The target is a DUF4440 domain-containing protein from Morganellaceae. The site on it spans a helical stretch, the loop that follows and parts of several neighboring strands, and the binder is an antibody Fv.

Target sequence: MNNQKELIAHQSIMELHQWIEDVFTNDQQKGAVSLEKLLSCFSPEFSMITTRGHIAFFVQVSELFHQNIGYKPSLKIEIDSIKTLVNTGDTVVCQYRETHCMNGINQSRWSVVIIEFKEGNALWRYLHETSIVV

Starting Fv: VH: QVQLVQSGAEVKKPGASVKVSCKASGYTFANYYINWMRQAPGQGLEWMGWINYQNGGTTYADKFQGRVTFTLDTSISTAYMELSRLRSDDTAVYYCARFDSRDLYQKDALDIWGQGTLVTVSS VL: DVVMTQSPLSLPVTLGQPASISCRSSQSFGLGSLFTYLHWYLQKPGQSPQLLIYLVSNRFSGVPDRFSGSGSGTDFTLKISRVEAEDVGVYYCMQRHKKLRTFGQGTKLEIK

Every structure and outcome here reflects a computed view of the interface, not a laboratory measurement. Numbering is sequential along each chain. Antibody residues are marked heavy-chain or light-chain, and each round is compared with the reference, the best design up to that point.

In round 1, the predicted verdict on light-chain F35H is greatly reduced binding. In the starting design, this CDR-L1 phenylalanine lies against Gln60 and Leu64 on the target helix. With histidine, the Fv cannot be placed reliably on the target, so its new contacts are unknown. A smaller, more polar ring is plausibly a poor partner for the leucine. The starting design remains the reference.

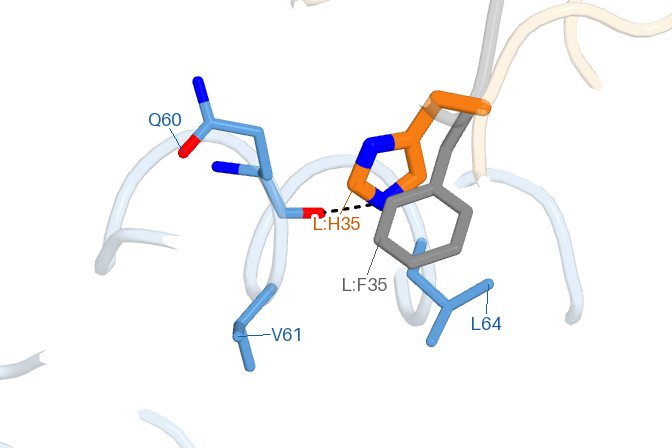
Light-chain F35H is shown near target Gln60, Val61 and Leu64, with the old side chain in gray, the new one in orange and target residues in blue. In every panel, a dashed line is a polar contact in that particular model; the text counts only contacts that most of the models share.

Round 2 considers heavy-chain L104I with light-chain L31S/G32S, which together are predicted to improve binding. Heavy-chain Ile104, in CDR-H3, rests against target Phe24, Lys72 and His100, as the leucine did. In CDR-L1, the two original residues only grazed target Gln60. Light-chain Ser31 now hydrogen-bonds through its backbone to target Glu63, and light-chain Ser32 settles against Gln60.

Elsewhere, heavy-chain Gln54 exchanges its hydrogen bond to target Ser74 for packing, and heavy-chain Tyr105 loses a backbone hydrogen bond to target Arg52. Closer engagement of the helix may explain the gain, but no single mutation can be credited. All three are carried into the new reference.

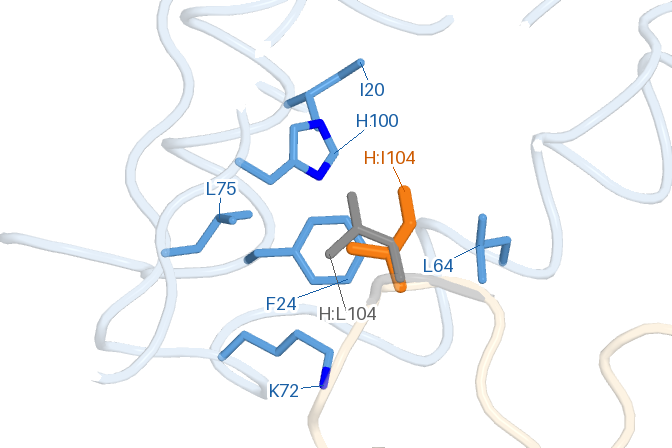
Heavy-chain L104I is shown among target Ile20, Phe24, Leu64, Lys72, Leu75 and His100.

Round 3 flags light-chain S31K/R96F/R101F for a large drop in predicted affinity. In the reference, light-chain Arg96 hydrogen-bonds to target Asn68 and the Gln67 backbone while leaning on Tyr71. Light-chain Arg101 hydrogen-bonds to the same tyrosine, and the light-chain Ser31 backbone engages target Glu63. The variant yields no dependable complex. Phenylalanine side chains cannot donate the hydrogen bonds that these CDR-L3 arginines supply, which is a likely cause, although the lysine may contribute. The reference is unchanged.

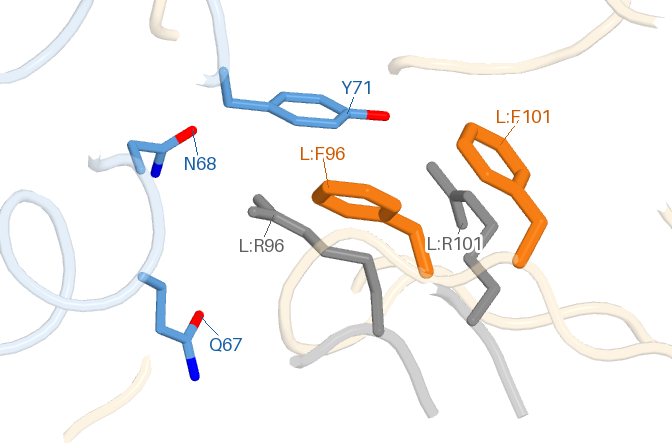
Light-chain R96F/R101F is shown with target Gln67, Asn68 and Tyr71.

If heavy-chain S101D is made, as in round 4, binding is expected to be poorer. The serine uses its backbone to hydrogen-bond to target Lys72, whereas the aspartate forms a salt bridge with that lysine. Hydrogen bonds also appear from heavy-chain Gln54 to target Ser74 and from light-chain Arg96 to target Tyr71, so the contacts do not readily explain the decline. The salt bridge may fail to repay the lost backbone bond and the cost of stripping water from a carboxylate. Serine is kept.

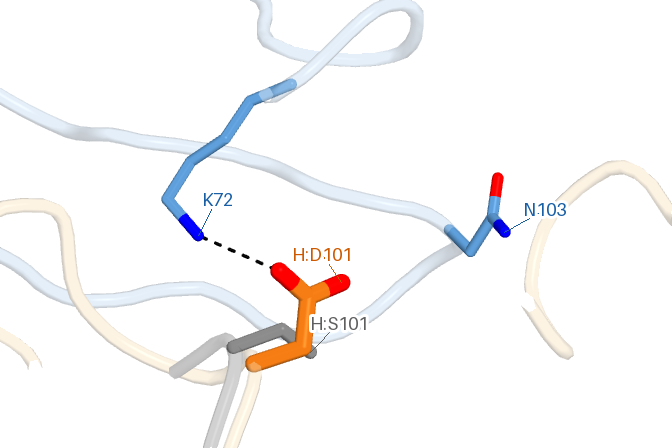
Heavy-chain S101D is shown beside target Lys72 and Asn103.

Against the target, the heavy-chain N31G form of round 5 is computed to perform on a par with the reference. This CDR-H1 asparagine only brushes target Ile105, and glycine makes no lasting contact, which suggests that the side chain contributes little. The mutation is not carried forward.

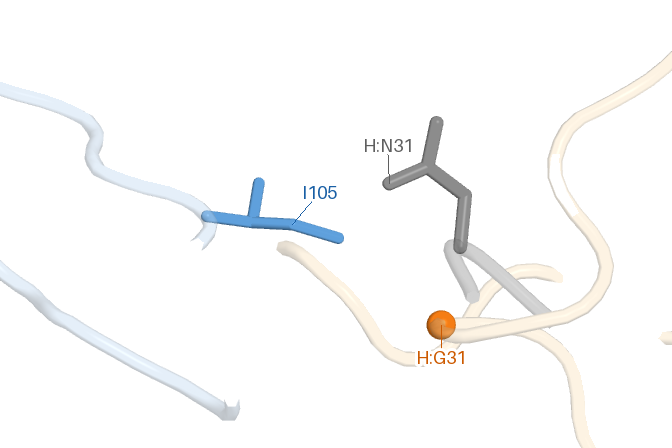
Heavy-chain N31G is shown near target Ile105.

In the light-chain K99G variant of round 6, modelled recognition of the target is poorer. The CDR-L3 lysine lies against target Gly70 and hydrogen-bonds to its backbone, while glycine offers a backbone hydrogen bond to target Tyr71 instead. Some contacts form elsewhere, including a hydrogen bond from heavy-chain Gln106 to target Asn68, but heavy-chain Gln54, Phe99 and Ile104 lose their packing with target Asn103, Tyr71 and Lys72, respectively. The lysine may therefore help seat the target loop against both chains, and it stays.

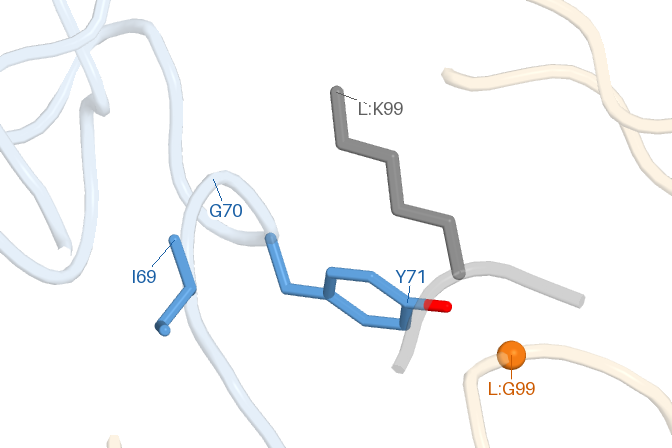
Light-chain K99G is shown with target Ile69, Gly70 and Tyr71.

In round 7, the computed verdict on heavy-chain Y105H/Q106E with light-chain Y37D is much weaker binding. Heavy-chain Tyr105 ordinarily nestles among target Thr50, Arg52, Leu64 and Glu129 and hydrogen-bonds to the glutamate. Light-chain Tyr37 rests on target Gln67 and hydrogen-bonds to Asn68, while heavy-chain Gln106 makes only glancing contact. No trustworthy arrangement emerges for the variant. Replacing two well-engaged tyrosines with smaller, more polar residues is the probable cause, though the three effects cannot be separated. None of the mutations is kept.

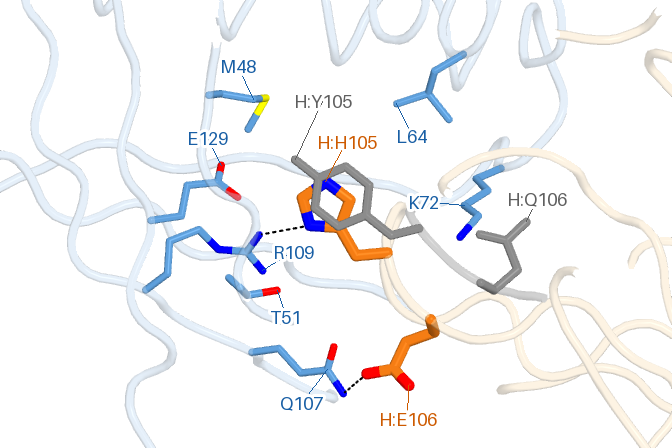
Heavy-chain Y105H/Q106E is shown with target residues including Leu64, Lys72, Arg109 and Glu129.

Round 8 considers heavy-chain F99A, which is predicted to improve binding. The phenylalanine, at the base of CDR-H3, lies against target Tyr71, whereas alanine has no stable contact with the target. Heavy-chain Tyr33 now packs against Tyr71, and heavy-chain Asp108 loses its hydrogen bond to that residue. One reading is that the bulky ring crowds this region and that removing it lets the target tyrosine settle against another partner. A side chain can thus touch the target without being the best occupant of its position. This variant becomes the reference.

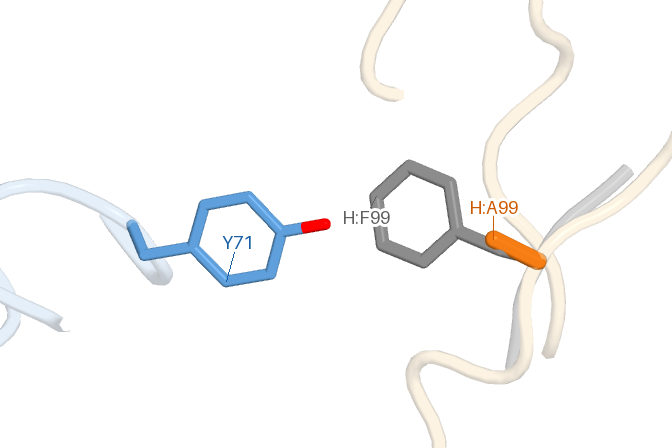
Heavy-chain F99A is shown beside target Tyr71.

Round 9 registers heavy-chain Q54D/S101G with light-chain S31G as essentially level in predicted affinity. In CDR-H2, heavy-chain Gln54 hydrogen-bonds to target Ser74 and touches Ser74 and Met102. The aspartate lies against target Pro73 and Ser74 and hydrogen-bonds to both the backbone and side chain of the serine. The glycines preserve the existing backbone hydrogen bonds, heavy-chain Gly101 to target Lys72 and light-chain Gly31 to target Glu63. The mutations could be individually neutral, or their effects could cancel. The reference stands.

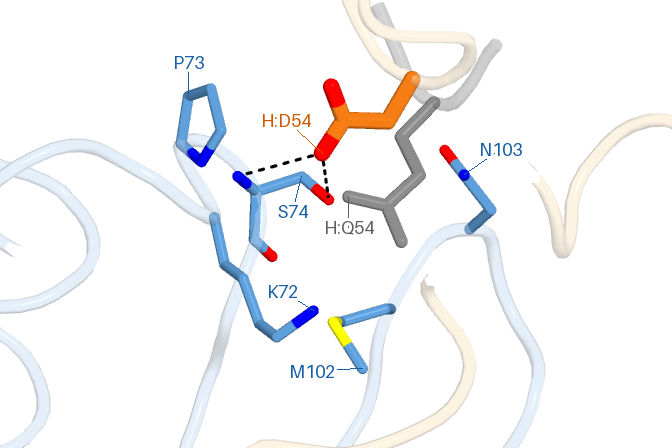
Heavy-chain Q54D is shown with target Lys72, Pro73, Ser74, Met102 and Asn103.

If heavy-chain R102S/Q106D/K107D is made, as in round 10, binding is expected to be comparable. Heavy-chain Asp106 forms salt bridges with target Arg52 and Lys72, which the glutamine scarcely reached. However, heavy-chain Ser102 lacks the arginine's backbone hydrogen bond to target Gln107, and heavy-chain Ile104 loses its packing with target Lys72. Heavy-chain position 107 stays at the fringe of target Arg52 with either charge. A more acidic CDR-H3 complements this basic patch in principle, but the losses may offset the benefit. The set is not adopted.

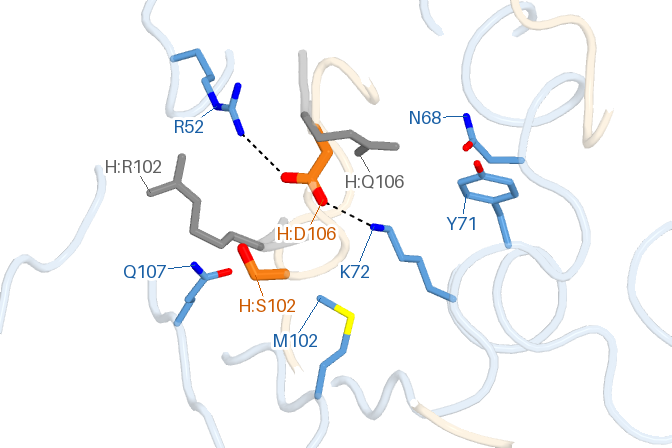
Heavy-chain R102S/Q106D is shown with target residues including Arg52, Lys72 and Gln107.

Against the target, the light-chain R101G form of round 11 is predicted to perform worse than the reference. The arginine's hydrogen bond to target Tyr71 disappears, and glycine supplies no steady replacement. Heavy-chain Tyr33 also stops packing against Tyr71 and gains a hydrogen bond to target Lys72, among other shifts in the heavy-chain contacts. The arginine appears to help position the target tyrosine between the two chains, and it is retained.

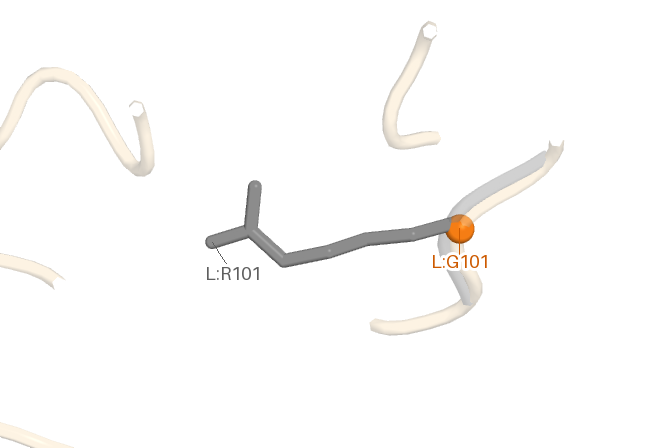
Light-chain R101G is shown with the old binder laid onto the new pose, with no target residue near enough to be drawn.

In the heavy-chain Q54D variant of round 12, modelled recognition of the target is better. Where the glutamine hydrogen-bonded to target Ser74 and touched Ser74 and Met102, the aspartate lies against Ser74 and Asn103 and hydrogen-bonds to Asn103 through its own backbone. Heavy-chain Ala30 also gains a backbone hydrogen bond to target Asn103.

The aspartate forms no salt bridge, so the benefit may come from a shorter side chain fitting this loop more closely. Because round 9 includes the same mutation on the same reference without a gain, one or both glycines there probably offset it. Heavy-chain Q54D is carried forward.

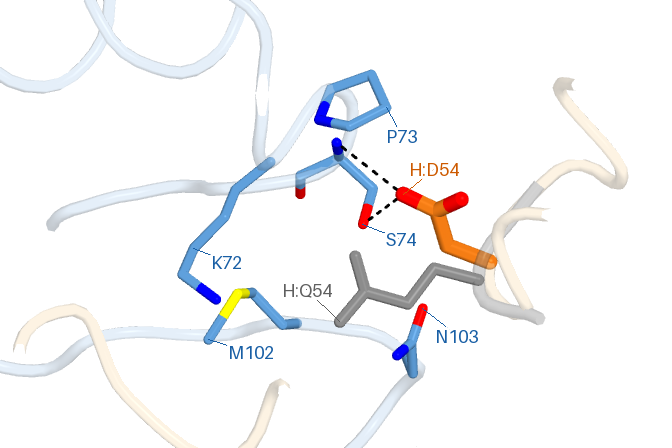
Heavy-chain Q54D is shown near target Lys72, Pro73, Ser74, Met102 and Asn103.

In round 13, the predicted verdict on heavy-chain N52G/D54L with light-chain F35P is sharply reduced binding. In the reference, heavy-chain Asn52 rests on target Pro73, heavy-chain Asp54 engages target Ser74 and Asn103, and light-chain Phe35 covers target Gln60 and Leu64. The variant's placement is too uncertain to interpret. Proline removes the aromatic ring and constrains the CDR-L1 backbone, and round 1 suggests that this position is sensitive. The CDR-H2 mutations, which remove one side chain and put a hydrophobic one beside polar residues, may add to the loss. All three are set aside.

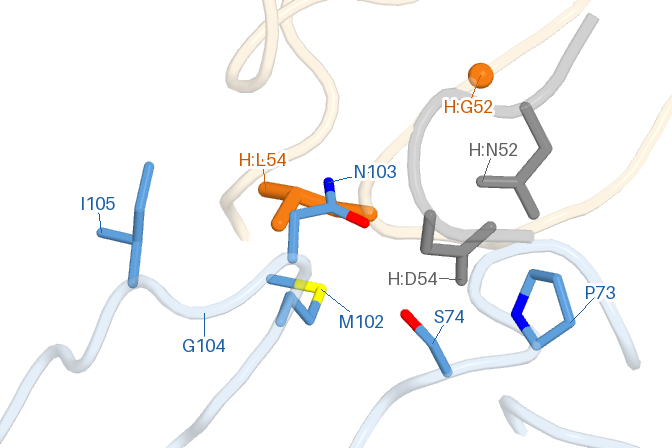
Heavy-chain N52G/D54L is shown with the variant laid onto the earlier design's pose, near target residues including Pro73, Ser74 and Asn103.

Round 14 considers light-chain Y37M, which is predicted to worsen binding greatly. The tyrosine lies across target Gln67 and Asn68 and hydrogen-bonds to the asparagine, whereas methionine hardly reaches Asn68. Light-chain His97 and Lys98 also lose their hydrogen bonds to target Gln67, and new bonds to target Gly70 and Tyr71 evidently do not compensate. A flexible, nonpolar side chain seems unable to replace a rigid ring and hydroxyl against these amides, consistent with the decline in round 7. Tyrosine is kept.

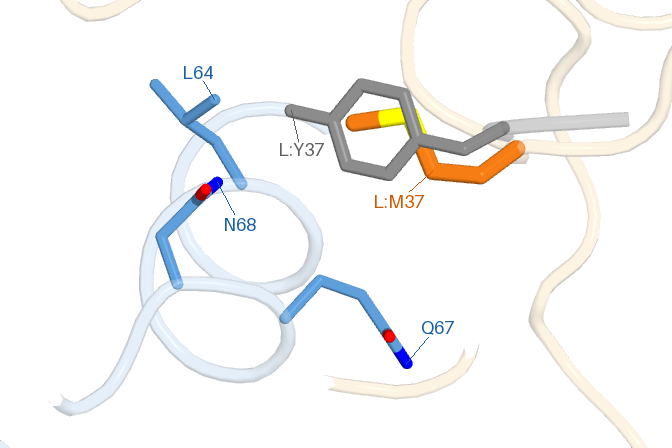
Light-chain Y37M is shown with target Leu64, Gln67 and Asn68.

The best design overall is the round 12 variant, which carries heavy-chain Q54D/F99A/L104I and light-chain L31S/G32S. It is predicted to bind far better than the starting Fv, and its interface is modelled with confidence.

Final Fv: VH: QVQLVQSGAEVKKPGASVKVSCKASGYTFANYYINWMRQAPGQGLEWMGWINYDNGGTTYADKFQGRVTFTLDTSISTAYMELSRLRSDDTAVYYCARADSRDIYQKDALDIWGQGTLVTVSS VL: DVVMTQSPLSLPVTLGQPASISCRSSQSFGSSSLFTYLHWYLQKPGQSPQLLIYLVSNRFSGVPDRFSGSGSGTDFTLKISRVEAEDVGVYYCMQRHKKLRTFGQGTKLEIK

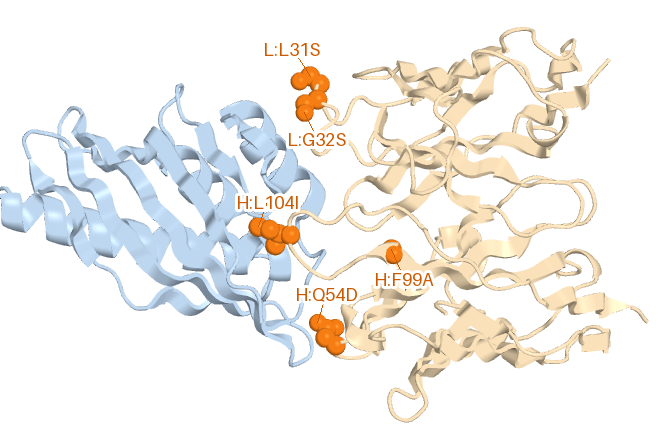
The whole final complex is shown with the target in pale blue, the binder in pale orange and the side chains that differ from the start as orange spheres.

Along the target helix, the predictions favor aromatic residues in CDR-L1: light-chain Phe35 against target Gln60 and Leu64, and light-chain Tyr37 against target Gln67 and Asn68. Around target Gly70 and Tyr71, they favor long hydrogen-bond donors at light-chain Lys99 and Arg101, and probably Arg96, with a small alanine at heavy-chain position 99. Near target Ser74 and Asn103, aspartate is preferred to glutamine at heavy-chain position 54. Evidence from combined mutations also supports serines at light-chain positions 31 and 32, an aliphatic residue at heavy-chain position 104 beside target Phe24, and heavy-chain Tyr105 reaching target Glu129.

The predictions disfavor replacing either of those CDR-L1 aromatics, trimming light-chain Lys99 or Arg101 to glycine, and placing aspartate at heavy-chain position 101. Additional salt bridges to target Arg52 and Lys72 bring no computed gain in the variants tried, so close fit and well-placed hydrogen bonds appear to count for more at this site than added charge pairing.